# Antibody Fv substitutions against a Bacillota DNA-packaging protein

The target was a DNA-packaging protein from Bacillota, or possibly one domain of it. The site was a mostly helical surface, mixing acidic and hydrophobic side chains, with an adjoining loop.

Target sequence: MDQLLQKIKTSLRIKHDKLDDELLATIEAALIDLKLGGIHKLDVDDALIYRAIQLYCKASYGMAGEASDKYQASYDMLKVSLALAGDYNGYT

Starting Fv: VH: EVQLVQSGAEVKKPGESLKISCKGSGYNFKNYHIGWVRQMPGKGLEWMGIINPFNSYTRYSPSFQGQVTISADKSITTAYLQWSSLKASDTAMYYCARVQWSFTLDLAYWGQGTLVTVSS VL: DIVMTQTPLSSPVTLGQPASISCRSSQSLVDFNGNNFLSWLQQRPGQPPRLLIYKASNRASGVPDRFSGSGAGTDFTLKISRVEAEDVGVYYCMQSDLVPLTFGGGTKVEIK

All structures and binding effects described here were predicted computationally, and none was measured. Residues are numbered sequentially along each chain. Each mutant was made from, and compared with, the best design so far, called the parent.

## CDR-H2 and target Asp33

Following heavy-chain Asn52Val, the Fv was predicted to bind more weakly. Asn52 had hydrogen-bonded to target Asp33 and Tyr56, which a valine side chain cannot do. Losing those bonds was the likely cause, although the mutant could not be placed reliably on the target. The parent was kept.

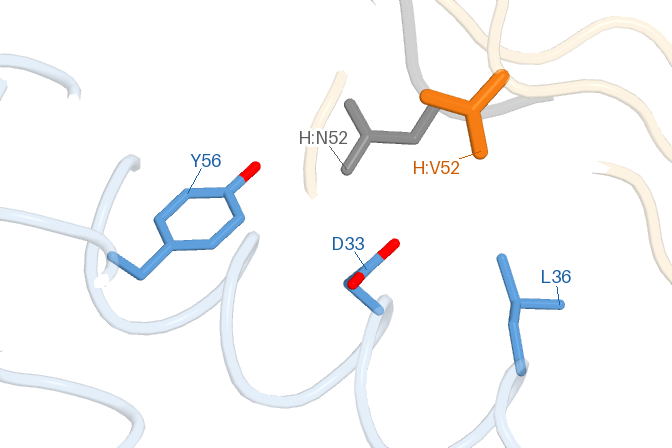
Heavy-chain Asn52Val is shown near target Asp33, Leu36 and Tyr56, with the old side chain gray, the new one orange and target residues blue. Only one of the repeated predictions is pictured each time, with dashes for its possible hydrogen bonds; the discussion ignores those that don't recur across predictions.

For heavy-chain Asn55Lys, the predicted change in binding was a decrease. Asn55 had also hydrogen-bonded to target Asp33. Lysine might seem a natural partner for aspartate, but no dependable bound structure emerged. The short amide probably fitted a geometry that the long amine could not, and Asn55 stayed.

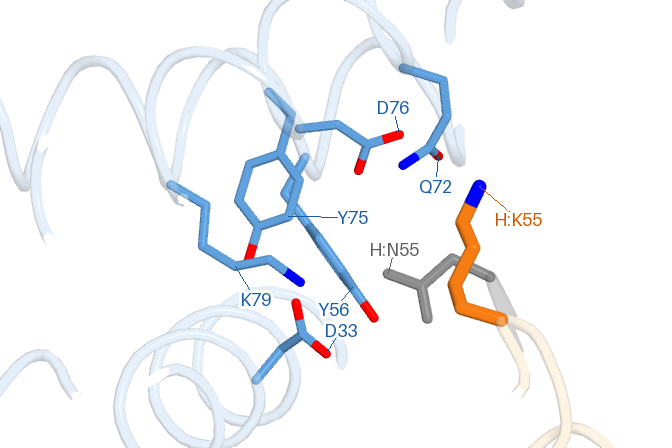
Heavy-chain Asn55Lys is shown with target residues including Asp33, Tyr56, Gln72 and Lys79.

In the model, heavy-chain Asn52Lys appeared to leave the Fv worse at binding. Its position on the target was uncertain, so no new contacts could be assigned. With both valine and lysine disfavored, Asn52 seemed to matter for its particular bonds to target Asp33 and Tyr56, and it was retained.

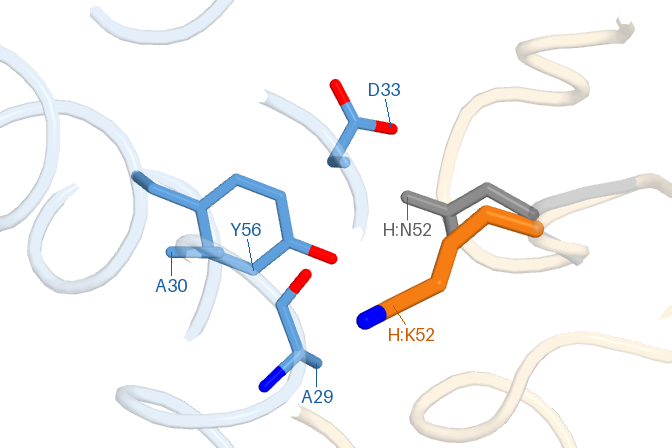
Heavy-chain Asn52Lys is overlaid on the parent's pose, beside target Ala29, Ala30, Asp33 and Tyr56.

## CDR-H3 and CDR-H1 along the target helix

With heavy-chain Phe103Ala, the Fv was predicted to bind more strongly. The phenylalanine had only grazed target Glu28, whereas alanine packed against it. Removing a bulky ring that contributed little may have let CDR-H3 settle closer to the helix. This mutant became the parent.

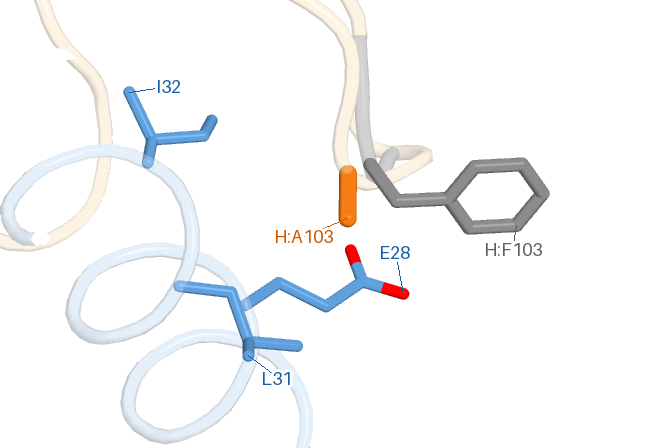
Heavy-chain Phe103Ala is shown with target Glu28, Leu31 and Ile32.

The computed effect of heavy-chain Leu105Met was an increase in binding. Leucine had rested against target Ile32 and Leu36, while methionine held no consistent contact at this stage. Light-chain Val99 gained packing on target Leu36, and heavy-chain Asn28 lost its packing on target Glu22. These shifts did not clearly explain the gain, but Met105 was carried forward.

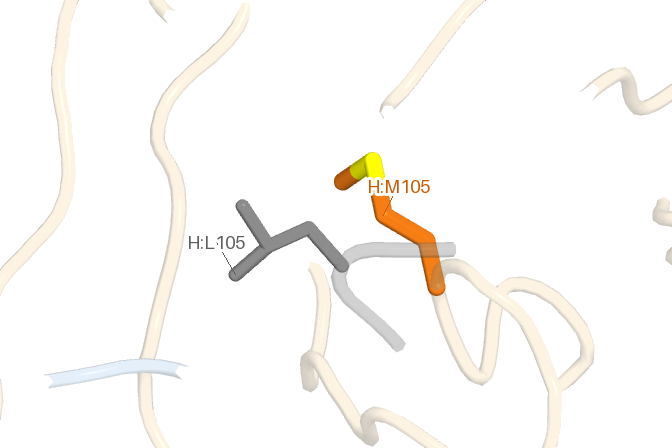
Heavy-chain Leu105Met is shown with the earlier Fv overlaid on the new pose and no target residue near enough to draw.

Heavy-chain Asn31Arg appeared to make the modelled Fv far worse at binding. A hydrogen bond to target Glu22 gave way to packing and a salt bridge with the same residue, but heavy-chain Lys30 lost its hydrogen bond to target Ser60. Accommodating the long arginine may have disturbed CDR-H1 at a cost greater than the charge pair could repay. Asn31 stayed.

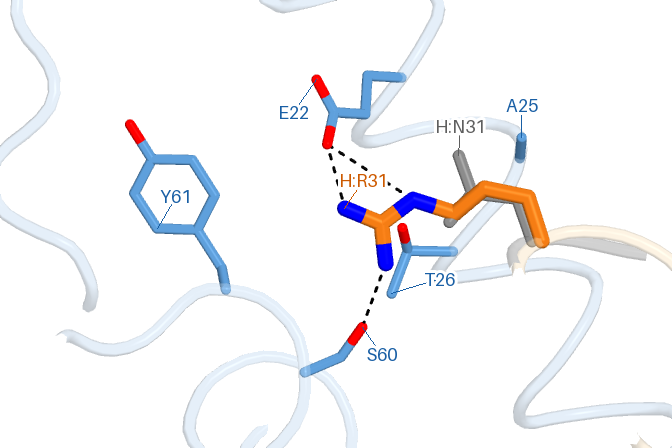
Heavy-chain Asn31Arg is shown with target Glu22, Ala25, Thr26, Ser60 and Tyr61.

After heavy-chain Trp101Gly, the Fv was predicted to bind much more strongly. In the parent, tryptophan had lain against target Ile32 and Lys35. Glycine merely brushed target Glu28, and light-chain Val99 lost its packing on target Leu36, so these contacts did not account for the gain. Perhaps the indole had crowded the interface, or glycine allowed a better loop conformation. This mutant became the parent.

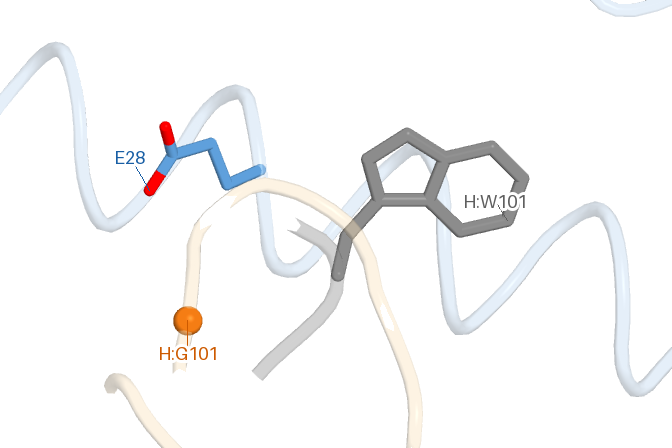
Heavy-chain Trp101Gly is shown near target Glu28, with the earlier Fv overlaid on the new pose.

Heavy-chain Ser102Tyr produced essentially no change in predicted binding. Both residues hydrogen-bonded to target Glu28 through their backbone, which may explain why the ring was tolerated. Light-chain Asn33 lost its hydrogen bond to the backbone of target Leu42, and the substitution was not adopted.

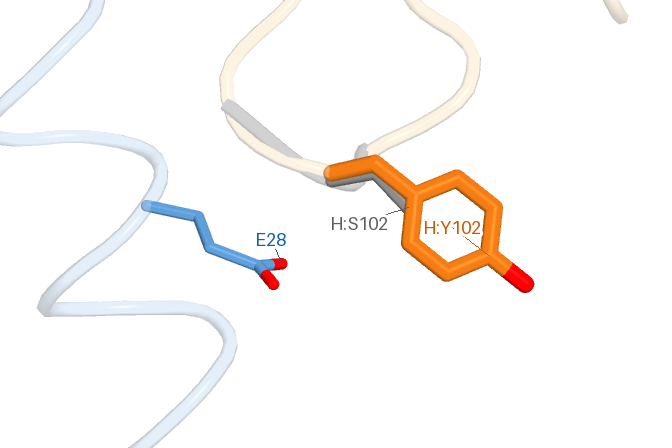
Heavy-chain Ser102Tyr is shown beside target Glu28.

## Around target Ile32, Asp33 and Lys35

In the model, heavy-chain Asn55Phe left the Fv far worse at binding. The ring packed against target Tyr56, Ala59 and Gln72 but gave up the hydrogen bond to Asp33. The light chain gained contacts with target Lys35, Leu36 and His40. Meanwhile, heavy-chain Tyr32 and Phe54 lost packing on target Ala25 and Tyr56, respectively, and heavy-chain Tyr57 lost its bond to the target Leu36 backbone. As with lysine, the result suggested that this position needed a compact polar group, and Asn55 was kept.

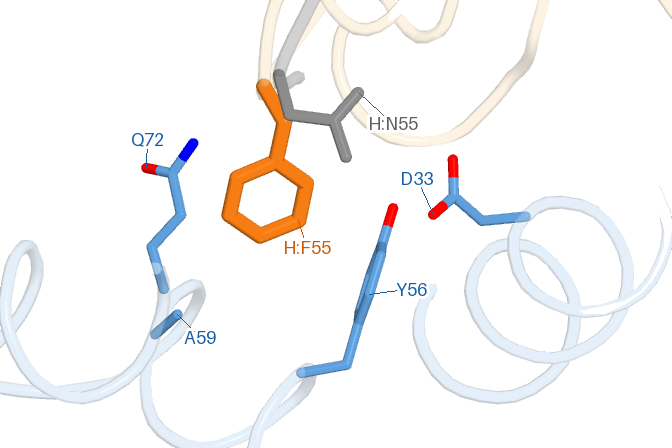
Heavy-chain Asn55Phe is shown with target Asp33, Tyr56, Ala59 and Gln72.

Following heavy-chain Thr104Ala, the Fv was expected to bind about as strongly as before. Either side chain only skimmed target Ile32, so the threonine hydroxyl probably contributed little. The backbone of light-chain Asp97 gained a hydrogen bond to target Lys35 without evident benefit, and the parent was unchanged.

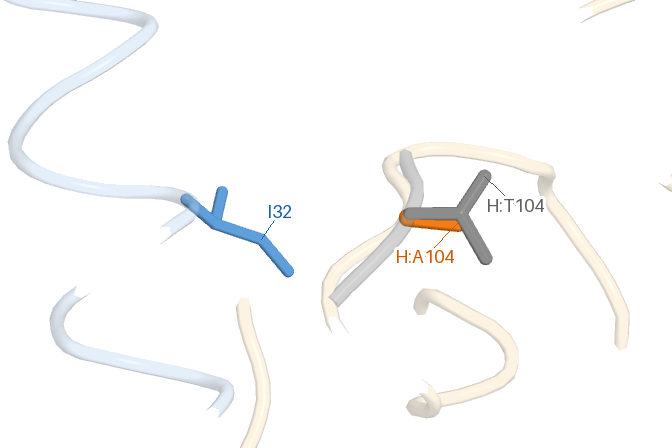
Heavy-chain Thr104Ala is shown beside target Ile32.

For heavy-chain His33Trp, the computed change was a large decrease in binding. Tryptophan preserved the histidine's packing on target Ala29, Ile32 and Asp33, reached Leu36 and hydrogen-bonded to the Ala29 backbone. Light-chain Asp97 also gained a backbone bond to target Lys35. However, heavy-chain Ile50 and Tyr57 lost packing on target Leu36 and Gly37, respectively, and heavy-chain Ser102 lost its bond to target Glu28. The larger ring probably made room by displacing its neighbors, and His33 stayed.

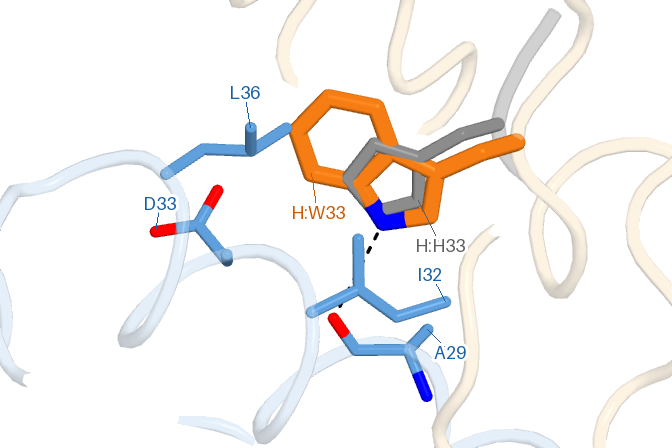
Heavy-chain His33Trp is shown with target Ala29, Ile32, Asp33 and Leu36.

Light-chain Phe37Leu appeared to leave the modelled Fv better at binding. Both residues made only glancing contact with target Lys35, but the backbone of light-chain Asp97 gained a hydrogen bond to that lysine. The same bond had appeared in mutants that did not improve, so it was unlikely to be the whole explanation. The smaller leucine may have eased local packing, and it was carried forward.

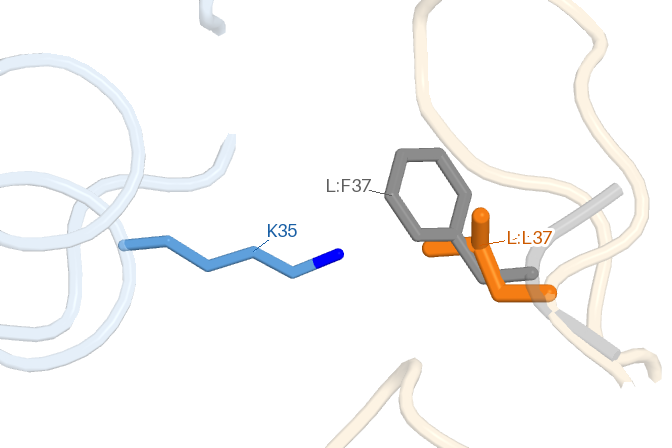
Light-chain Phe37Leu is shown beside target Lys35.

## Hydrogen bonds from the heavy-chain loops

With heavy-chain Asn31Thr, the Fv was predicted to bind about as well as the parent. Threonine kept the hydrogen bond to target Glu22 and the packing on Ala25, and traded a bond to Thr26 for packing on Glu22. Set beside the arginine result, this suggested that a small polar residue suited the position. The parent retained Asn31.

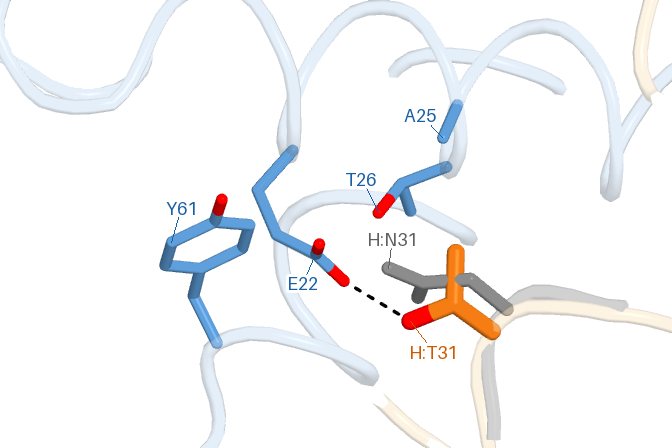
Heavy-chain Asn31Thr is shown with target Glu22, Ala25, Thr26 and Tyr61.

The predicted change in binding for heavy-chain Tyr57His was negligible. Tyrosine had covered target Leu36 and Gly37 and hydrogen-bonded to the Leu36 backbone, whereas histidine bonded to target Lys79. The new interaction may have roughly offset the losses, and Tyr57 was kept.

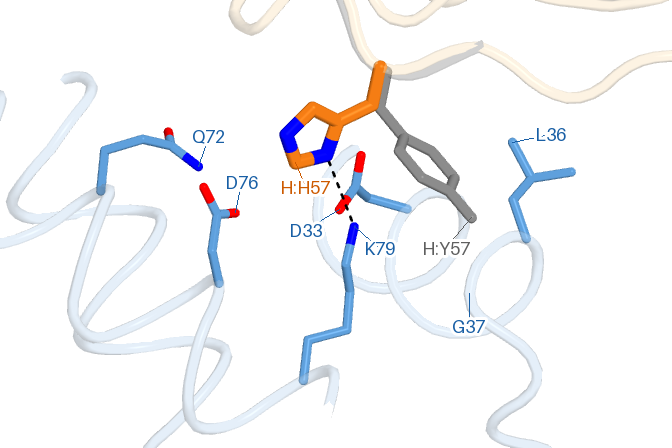
Heavy-chain Tyr57His is shown with target residues including Leu36, Gly37 and Lys79.

In the model, heavy-chain Ser102Arg appeared to make the Fv much worse at binding. Serine had offered a backbone hydrogen bond to target Glu28, while the mutant gave no trustworthy bound arrangement. Since tyrosine had been tolerated, arginine's charge or reach seemed a likelier cause than bulk alone, though no contacts were available to confirm this. Ser102 stayed.

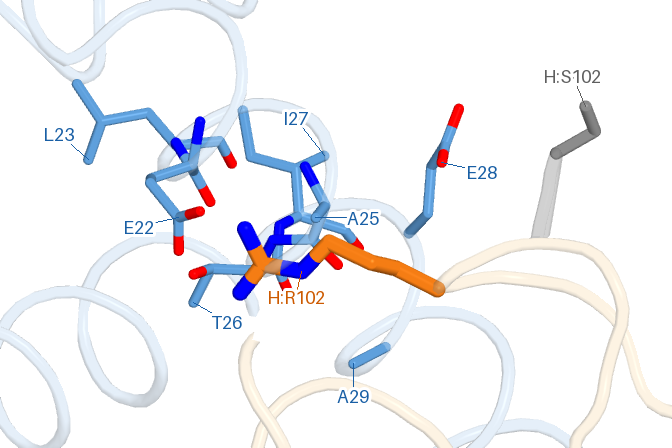
Heavy-chain Ser102Arg is overlaid on the parent's pose, near target residues including Glu22, Ala25, Thr26 and Glu28.

## The whole interface

The best design combined heavy-chain Trp101Gly/Phe103Ala/Leu105Met with light-chain Phe37Leu. It was predicted to bind far better than the starting Fv, and its interface was modelled with confidence.

Final Fv: VH: EVQLVQSGAEVKKPGESLKISCKGSGYNFKNYHIGWVRQMPGKGLEWMGIINPFNSYTRYSPSFQGQVTISADKSITTAYLQWSSLKASDTAMYYCARVQGSATMDLAYWGQGTLVTVSS VL: DIVMTQTPLSSPVTLGQPASISCRSSQSLVDFNGNNLLSWLQQRPGQPPRLLIYKASNRASGVPDRFSGSGAGTDFTLKISRVEAEDVGVYYCMQSDLVPLTFGGGTKVEIK

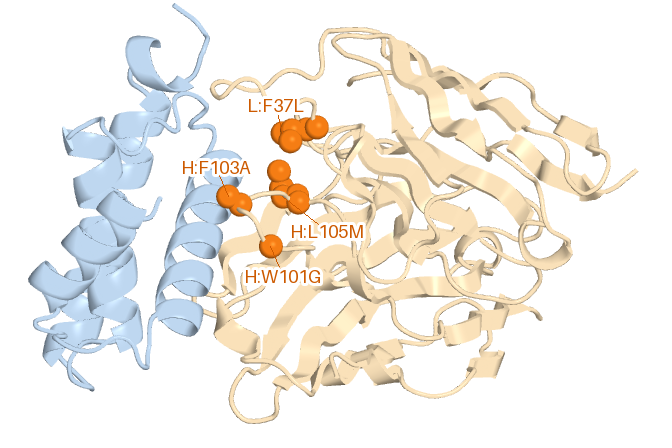
The final complex is shown with the target pale blue, the Fv pale orange and side chains that differ from the start as orange spheres.

The predictions favored compact polar side chains around target Asp33. Heavy-chain Asn52 and Asn55 supplied hydrogen bonds there, with the moderately sized His33 packed alongside. At heavy-chain position 31, either asparagine or threonine suited target Glu22. Packing came from heavy-chain Phe54 against target Tyr56, Ala59 and Ser60, and from heavy-chain Ile50, Tyr57 and Arg59 around target Leu36, although only Tyr57 among these was varied.

In CDR-H3, the predictions favored small residues at 101 and 103, flanking a backbone bond to target Glu28. They also favored flexible, hydrophobic Met105, which in the final model lay against target Ile32, Lys35 and Leu36. On the light chain, leucine was preferred to phenylalanine at 37, Asp97 formed a salt bridge with target Lys35, and Phe32 and Asn33 engaged the target loop from Lys41 to Asp43.

The predictions argued against large aromatics at heavy-chain 33, 55, 101 and 103, and against valine at 52. They also disfavored the long cationic residues tried at heavy-chain 31, 52, 55 and 102, even though each of those positions faced an acidic target residue.